The target is an Inhibitor I9 domain-containing protein from Mortierellaceae, or possibly one domain of it: MTSDNAAKTHNKVIVVFKEGTKQEEITKAENDVIAKGGEITQRYTSALLGFAASLPDDSVQTLIAHPQVNYIEPDGPVSAYAKKLIA

The starting binder is a 125-residue nanobody: QVQLVESGGGSVQAGGSLRLSCAASGTTFLILTYGWFRQAPGKEREGVAALFTLIGSTYYADSVKGRFTVSLDNAKNTVYLQMNSLKPEDTALYYCAAALRMTNGFFEPSSYRYWGQGTQVTVSA

In silico complex, binder last:
Amino acid sequence: MTSDNAAKTHNKVIVVFKEGTKQEEITKAENDVIAKGGEITQRYTSALLGFAASLPDDSVQTLIAHPQVNYIEPDGPVSAYAKKLIA
Amino acid sequence: QVQLVESGGGSVQAGGSLRLSCAASGTTFLILTYGWFRQAPGKEREGVAALFTLIGSTYYADSVKGRFTVSLDNAKNTVYLQMNSLKPEDTALYYCAAALRMTNGFFEPSSYRYWGQGTQVTVSA
Repeated sequence: MTSDNAAKTHNKVIVVFKEGTKQEEITKAENDVIAKGGEITQRYTSALLGFAASLPDDSVQTLIAHPQVNYIEPDGPVSAYAKKLIA
Repeated sequence: QVQLVESGGGSVQAGGSLRLSCAASGTTFLILTYGWFRQAPGKEREGVAALFTLIGSTYYADSVKGRFTVSLDNAKNTVYLQMNSLKPEDTALYYCAAALRMTNGFFEPSSYRYWGQGTQVTVSA
């Protein structure tokens, strides 16, 4: 039996938070991702505040509306993107 | 590097329709947001429509909701703006814009890194 999560498109992204965002808010956002069936693949704490994750569409929508999120950008495999660059 | 070329502008009478096209080339697989903006003479550039490429979400300025539709053909790397029920106040130079990130500021011109040169739309009474 397929789960509801298996029917959704997952997006590989990097979620970057605004400077000064407290770790507790980032951890809450990570937990919300997991609760919606996503997966945290990397956590960042030095030059970049945020995480890499595999997210369903509704989780992406929630995160982009989050007041402490600065931006979201792709975290795709380099080989797939490199093949599209060849003109 | 991303290049954007708009087309499809022209003159129509009020109530008419036009479809604008924006052909993207270069590293287009990195584009996460497309935006359509417009600028009428003597006015500031304003956001009209936006599309997040990963999730397909679309957003519209209140002044165009129900009349304009933004869409993307990924195979052609072309974004469209279907403009129906056009009014004289829609007269403007229309710009396509692209960003490598998603933000809530999708109607802010400063959120976009790449811009087309614009295509003129003129709607006569």

Numbering runs sequentially along each chain, not by an antibody scheme, and residues are the binder's unless assigned to the target. Every structure and every effect on binding here is computed, not measured.

The site spans a helix and neighbouring strands. In CDR2, Ile55 rests on the target's helical Asp57, Val60 and Gln61, Phe52 on target Ile64, and Leu54 on target Asn11. In CDR3, Met102 lies against target Val60, Ile64 and Ile72 and pairs its backbone with the last of these. Arg101 and Thr103 lean on target Tyr71, and the arginine forms a salt bridge with target Glu73. CDR1 reaches target Glu73, Pro74, Tyr81 and Leu85.

The first variant combines Ser57Lys and Leu100Ser, and predicted affinity rises. Position 57 only grazes target Gln61 before and after, while Ser100 brushes target Ile72 as well as the Glu73 and Pro74 that leucine skimmed. The pose shifts, so the gain may come from how the nanobody settles as a whole. This becomes the working design.

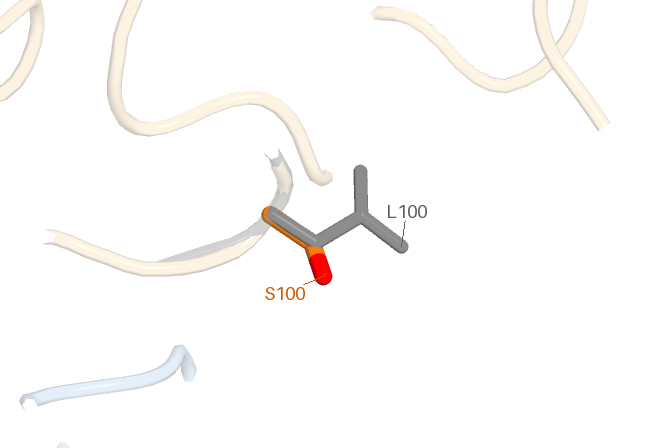
Leu100Ser with the old binder laid onto the new pose, the old side chain gray and the new orange; target residues, blue in close-ups, are too distant to appear. Here and below, any dashes link polar atoms that lie close in one sampled model; the text follows the consensus of the predictions, so the two can differ.

Ile31Thr with Asn104Lys is strongly disfavored by the calculation. Ile31 has no consistent contact and Asn104 only skims target Ile64, yet the variant cannot be placed reliably on the target. The contacts do not explain the loss.

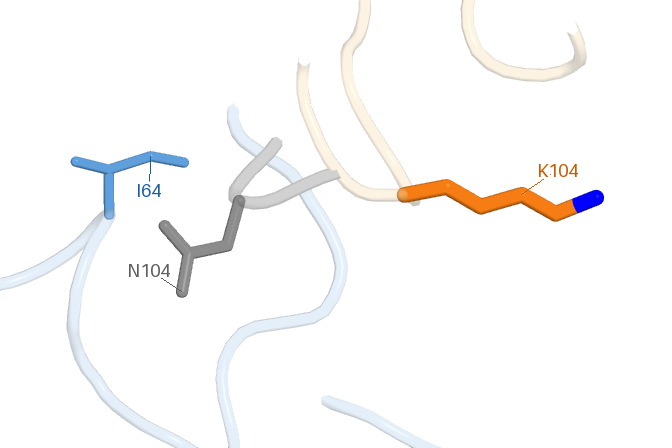
Asn104Lys, overlaid on the earlier pose, beside target Ile64.

Phe29Ser with the reversion Lys57Ser is expected to hurt. In the working design, the backbone of Phe29 hydrogen-bonds to that of target Val78. The variant loses this bond, along with the light touch of Lys57 on target Gln61. Serine has the same backbone groups, so the loop may have moved, but either mutation could be responsible.

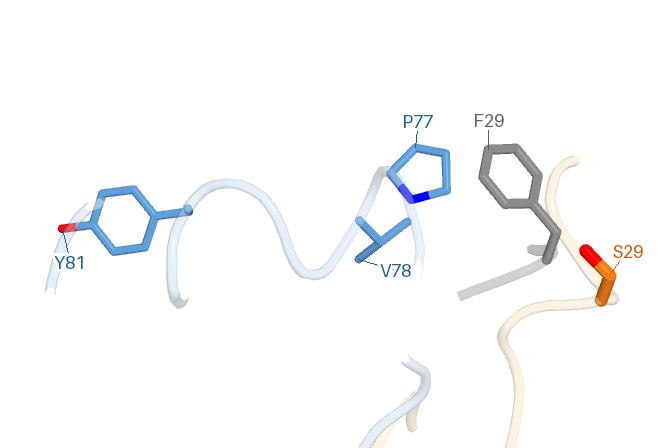
Phe29Ser with target Pro77, Val78 and Tyr81.

With Thr28Met and Ile55His, predicted affinity falls sharply. Thr28 has no regular partner, whereas Ile55 covers target Asp57, Val60 and Gln61. No dependable pose emerges, plausibly because a flat, polar imidazole is a poor substitute for a branched hydrocarbon against this helix.

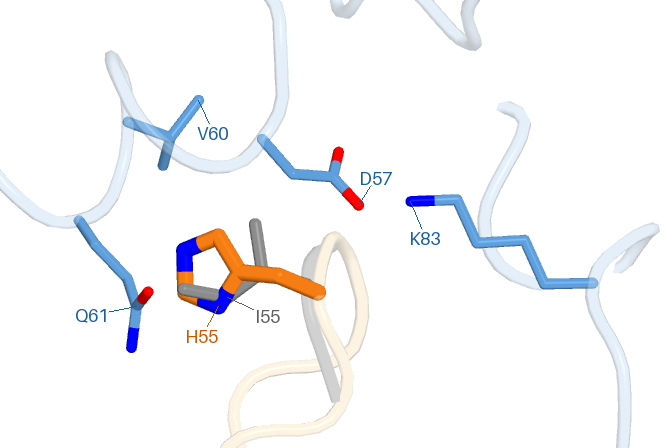
Ile55His, overlaid on the earlier pose, with target Asp57, Val60, Gln61 and Lys83.

Leu54Val with Ile55Lys is far inferior by the score. Valine shortens the side chain that reaches target Asn11, and lysine puts a charge where isoleucine meets target Val60. One might expect target Asp57 to welcome the lysine, but the model finds no convincing complex, which suggests that nonpolar packing matters more here.

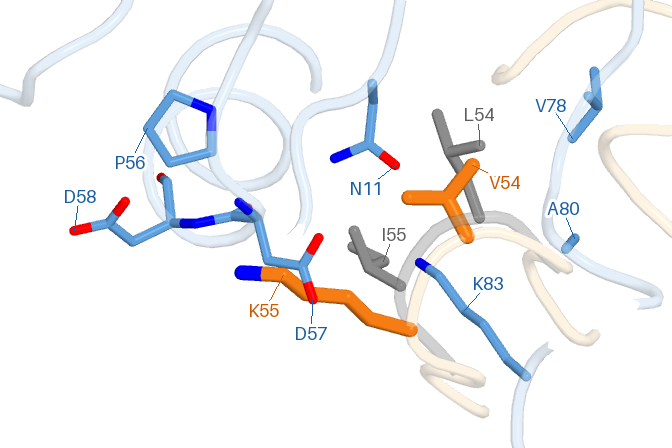
Leu54Val and Ile55Lys, overlaid on the earlier pose, with target residues including Asn11, Asp57 and Asp58.

Together, Tyr34Gly, Gly56Lys and Arg101Val are predicted to diminish binding greatly. Of the three original residues, only Arg101 steadily engages the target, through Tyr71 and Glu73, and valine has neither its reach nor its charge. Removing the ring at 34 could also unsettle the nanobody itself, so the uncertain pose has more than one possible cause.

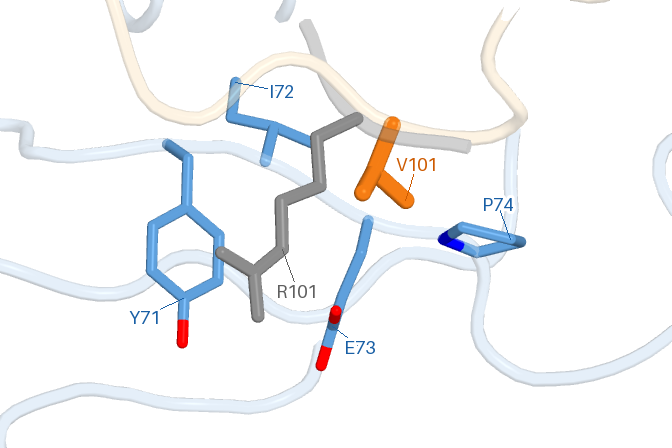
Arg101Val, overlaid on the earlier pose, with target Tyr71, Ile72, Glu73 and Pro74.

The combination of Phe52Tyr, Ala99Ser and Asn104Lys is predicted to boost binding, and all three enter the working design. Tyr52 keeps an aromatic ring on target Ile64, and position 99 has no consistent contact either way. Lys104 trades the asparagine's glancing contact for hydrogen bonds to the backbone of target His66 and Val69, while Thr103 loses its packing on target Tyr71. A long side chain ending in an amine suits the carbonyls exposed beyond a helix, so lysine is a plausible contributor. It is not isolated, however, and it fared badly alongside Ile31Thr, so context seems to matter.

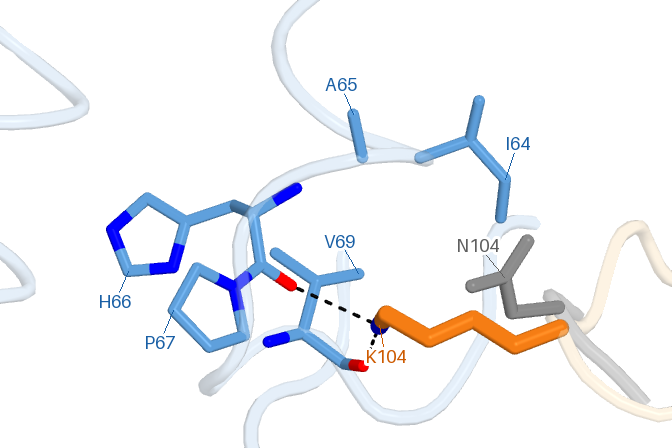
Asn104Lys with target Ile64, Ala65, His66, Pro67 and Val69.

Thr53Tyr, Arg101Tyr and Lys104Leu are jointly expected to hurt badly. Thr53 has no steady contact to lose, but tyrosine cannot form the salt bridge to target Glu73, and leucine's side chain cannot hydrogen-bond to target His66 and Val69. Losing both polar anchors probably explains why the pose is unresolved.

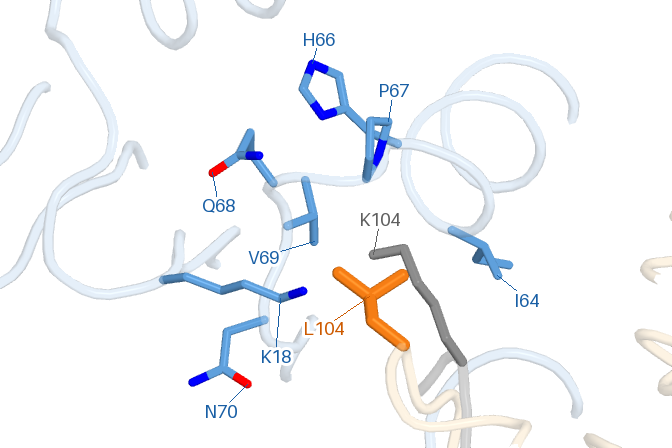
Lys104Leu with target residues including Ile64, His66 and Val69.

On its own, Arg101Leu makes predicted affinity fall steeply. In the working design, arginine lies along target Tyr71, hydrogen-bonds to it and pairs with target Glu73. Leucine offers only nonpolar surface and yields no reliable pose, so a change at this position alone is enough to undo the modelled complex.

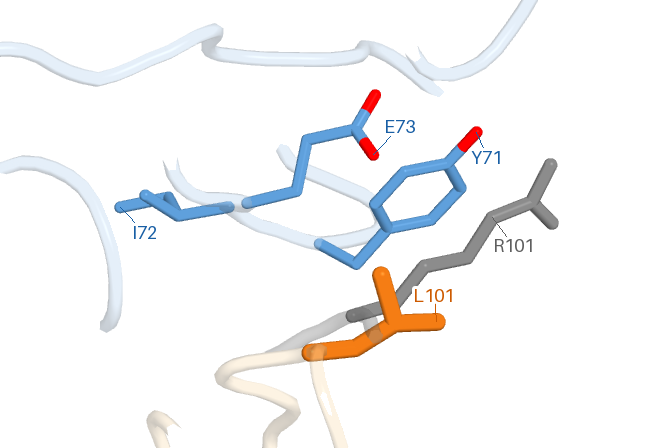
Arg101Leu with target Tyr71, Ile72 and Glu73.

The calculation heavily disfavors Leu54Ala with Ser100Gly. Alanine removes most of the side chain resting on target Asn11. Ser100 only brushes target Ile72, Glu73 and Pro74, but glycine may loosen the loop just before Arg101. Either could account for the lack of a settled pose.

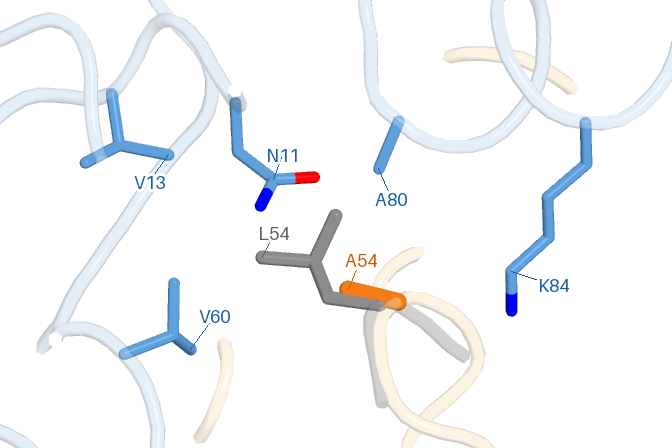
Leu54Ala, overlaid on the earlier pose, with target residues including Asn11, Val13 and Val60.

Thr28Lys with Ile55Leu is markedly inferior by the score. A complex is still modelled, but in a shifted pose, with Lys28 newly grazing target Ile86. Leu55 retains target Asp57 and Gln61 but exchanges Val60 for Asp58. Met102 loses its packing on target Ile72, although Lys104 gains a hydrogen bond to the backbone of target Ile64. The likely reading is that shape matters at 55, where even an isomer can disturb the hydrophobic fit.

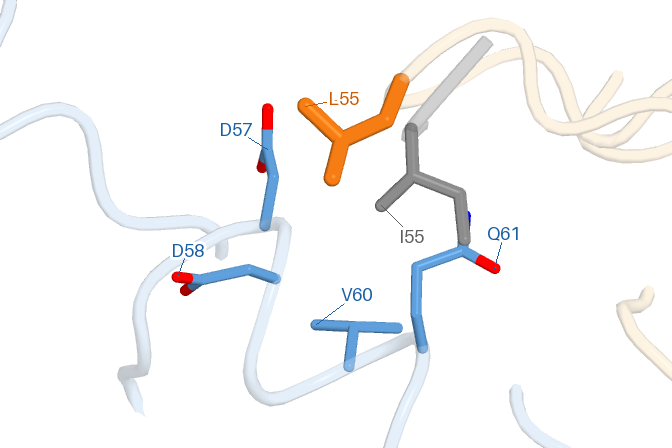
Ile55Leu with target Asp57, Asp58, Val60 and Gln61.

Combining Thr28Met, Arg101Trp and Met102Ser is predicted to diminish binding severely. Thr28 is peripheral, but tryptophan removes the charge facing target Glu73, and serine is too small and polar to replace methionine among target Val60, Ile64 and Ile72. The nanobody has no trustworthy placement, and the cost of changing Met102 cannot be separated from the rest.

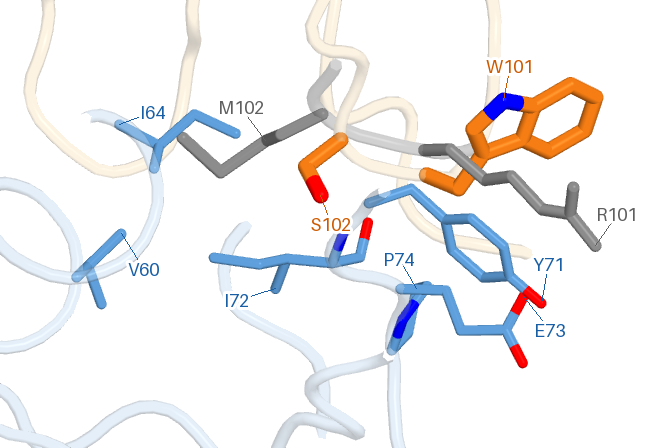
Arg101Trp and Met102Ser, overlaid on the earlier pose, with target residues including Val60, Ile64, Tyr71 and Glu73.

The single mutation Arg101Met is strongly disfavored by the calculation. Methionine is long and flexible and could in principle lie along target Tyr71, yet no clear pose results. This points to arginine's charged head, with its bonds to target Tyr71 and Glu73, as the part that counts.

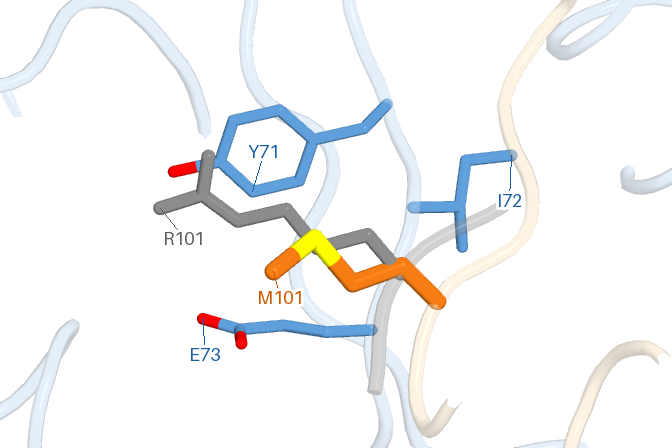
Arg101Met with target Tyr71, Ile72 and Glu73.

Gly56Ser, also alone, is expected to help and joins the working design. Neither residue has a lasting contact with the target, so the contacts offer no explanation. Serine may restrain the CDR2 turn that presents Leu54 and Ile55.

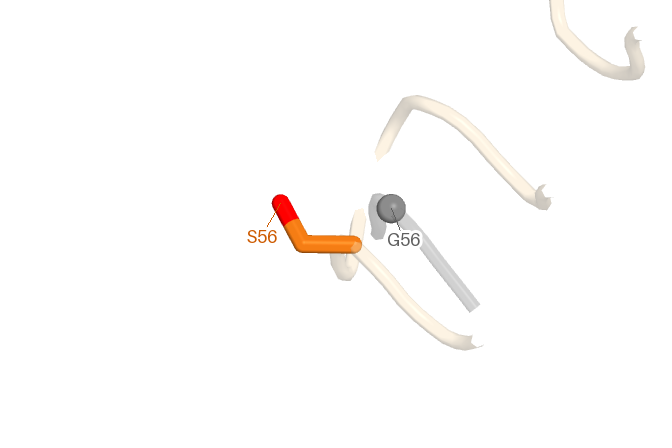
Gly56Ser, with no target residue near enough to draw.

With Leu30Ala, Leu54Gly and Thr103Arg, predicted affinity drops a long way. The two leucines cover target Pro74 and Asn11 respectively, and both are cut back. Meanwhile a bulky cation replaces a threonine that just skims target Ile64, Asn70 and Tyr71. Lost packing, crowding or both could leave the pose undefined.

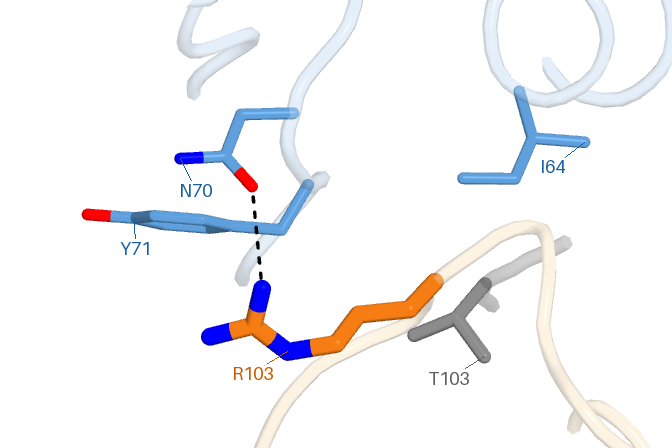
Thr103Arg with target Ile64, Asn70 and Tyr71.

The variant carrying Leu30Phe, Leu32Arg and Arg101Lys is far inferior by the score, and has no credible pose. Both leucines sit against target Pro74 in the working design, with Leu32 also on target Ile72 and Glu73, and a larger ring or a charge may fit poorly there. Lysine preserves the charge at 101 but lacks arginine's flat, multiply hydrogen-bonding head. With three mutations, its share of the loss is unknown.

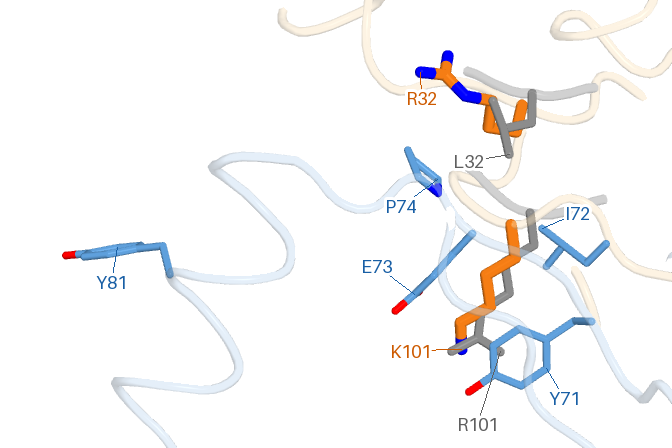
Leu32Arg and Arg101Lys with target Tyr71, Ile72, Glu73, Pro74 and Tyr81.

Phe29Ser with Arg113Ala leaves predicted affinity about level, and the pair is not kept. Neither position holds a steady contact before or after. Phe29 no longer bonds to target Val78 in this working design, which may be why serine is now tolerated.

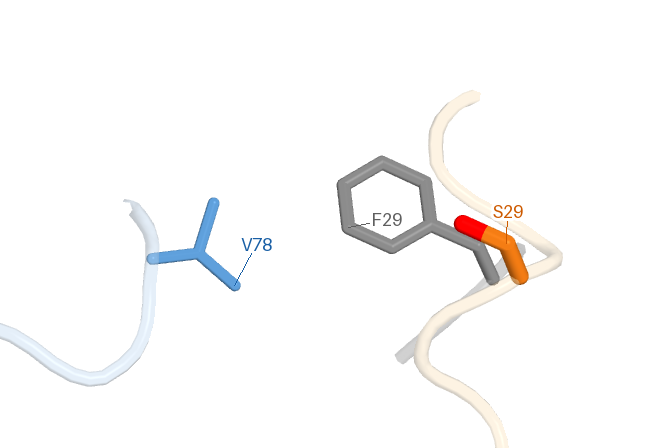
Phe29Ser near target Val78.

Phe29Ser with Ile31Thr is favored by the calculation and becomes the working design. Neither position, old or new, engages the target consistently, but Arg101 regains a hydrogen bond to target Tyr71 that had lapsed in the preceding working design. Smaller, polar side chains may let CDR1 settle more comfortably. Each mutation also appeared in a disfavored variant, so the benefit seems to depend on the surrounding sequence.

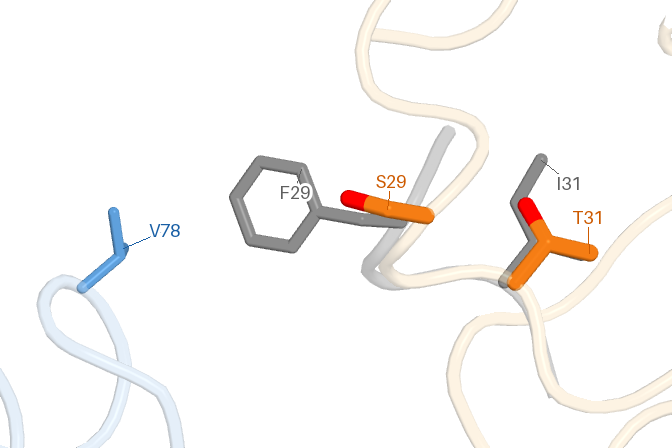
Phe29Ser and Ile31Thr near target Val78.

That variant is the best design overall: QVQLVESGGGSVQAGGSLRLSCAASGTTSLTLTYGWFRQAPGKEREGVAALYTLISKTYYADSVKGRFTVSLDNAKNTVYLQMNSLKPEDTALYYCAASSRMTKGFFEPSSYRYWGQGTQVTVSA

It carries Phe29Ser, Ile31Thr, Phe52Tyr, Gly56Ser, Ser57Lys, Ala99Ser, Leu100Ser and Asn104Lys. Its predicted binding is far better than that of the starting nanobody, and its interface is modelled with confidence.

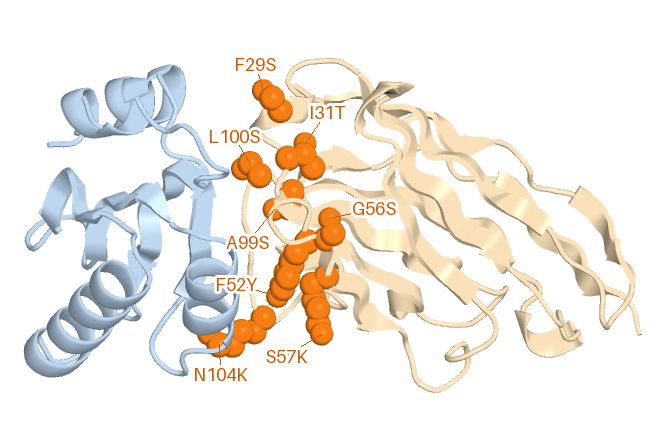
The final complex, with the target pale blue, the binder pale orange and the side chains that differ from the start as orange spheres.

The predictions favor a binder with a hydrophobic centre flanked by polar anchors. At the centre, Met102 lies among target Val60, Ile64 and Ile72 and pairs its backbone with the strand, while an aromatic ring at 52 covers target Ile64. Leucine at 54 reaches target Asn11 and Val60, isoleucine at 55 fits the helix, and leucines at 30 and 32 cover target Pro74. The best-supported anchor is arginine at 101, against target Tyr71 and Glu73, since every variant replacing it is strongly disfavored. Lysine at 104 supplies the other, at the backbone of target His66 and Val69.

The predictions argue against shortening Leu54 or replacing Ile55 with histidine, lysine or even leucine, though those mutations always came with others. They leave most room around the main contacts, where small polar residues at 29, 31, 56, 99 and 100 are favored in suitable combinations.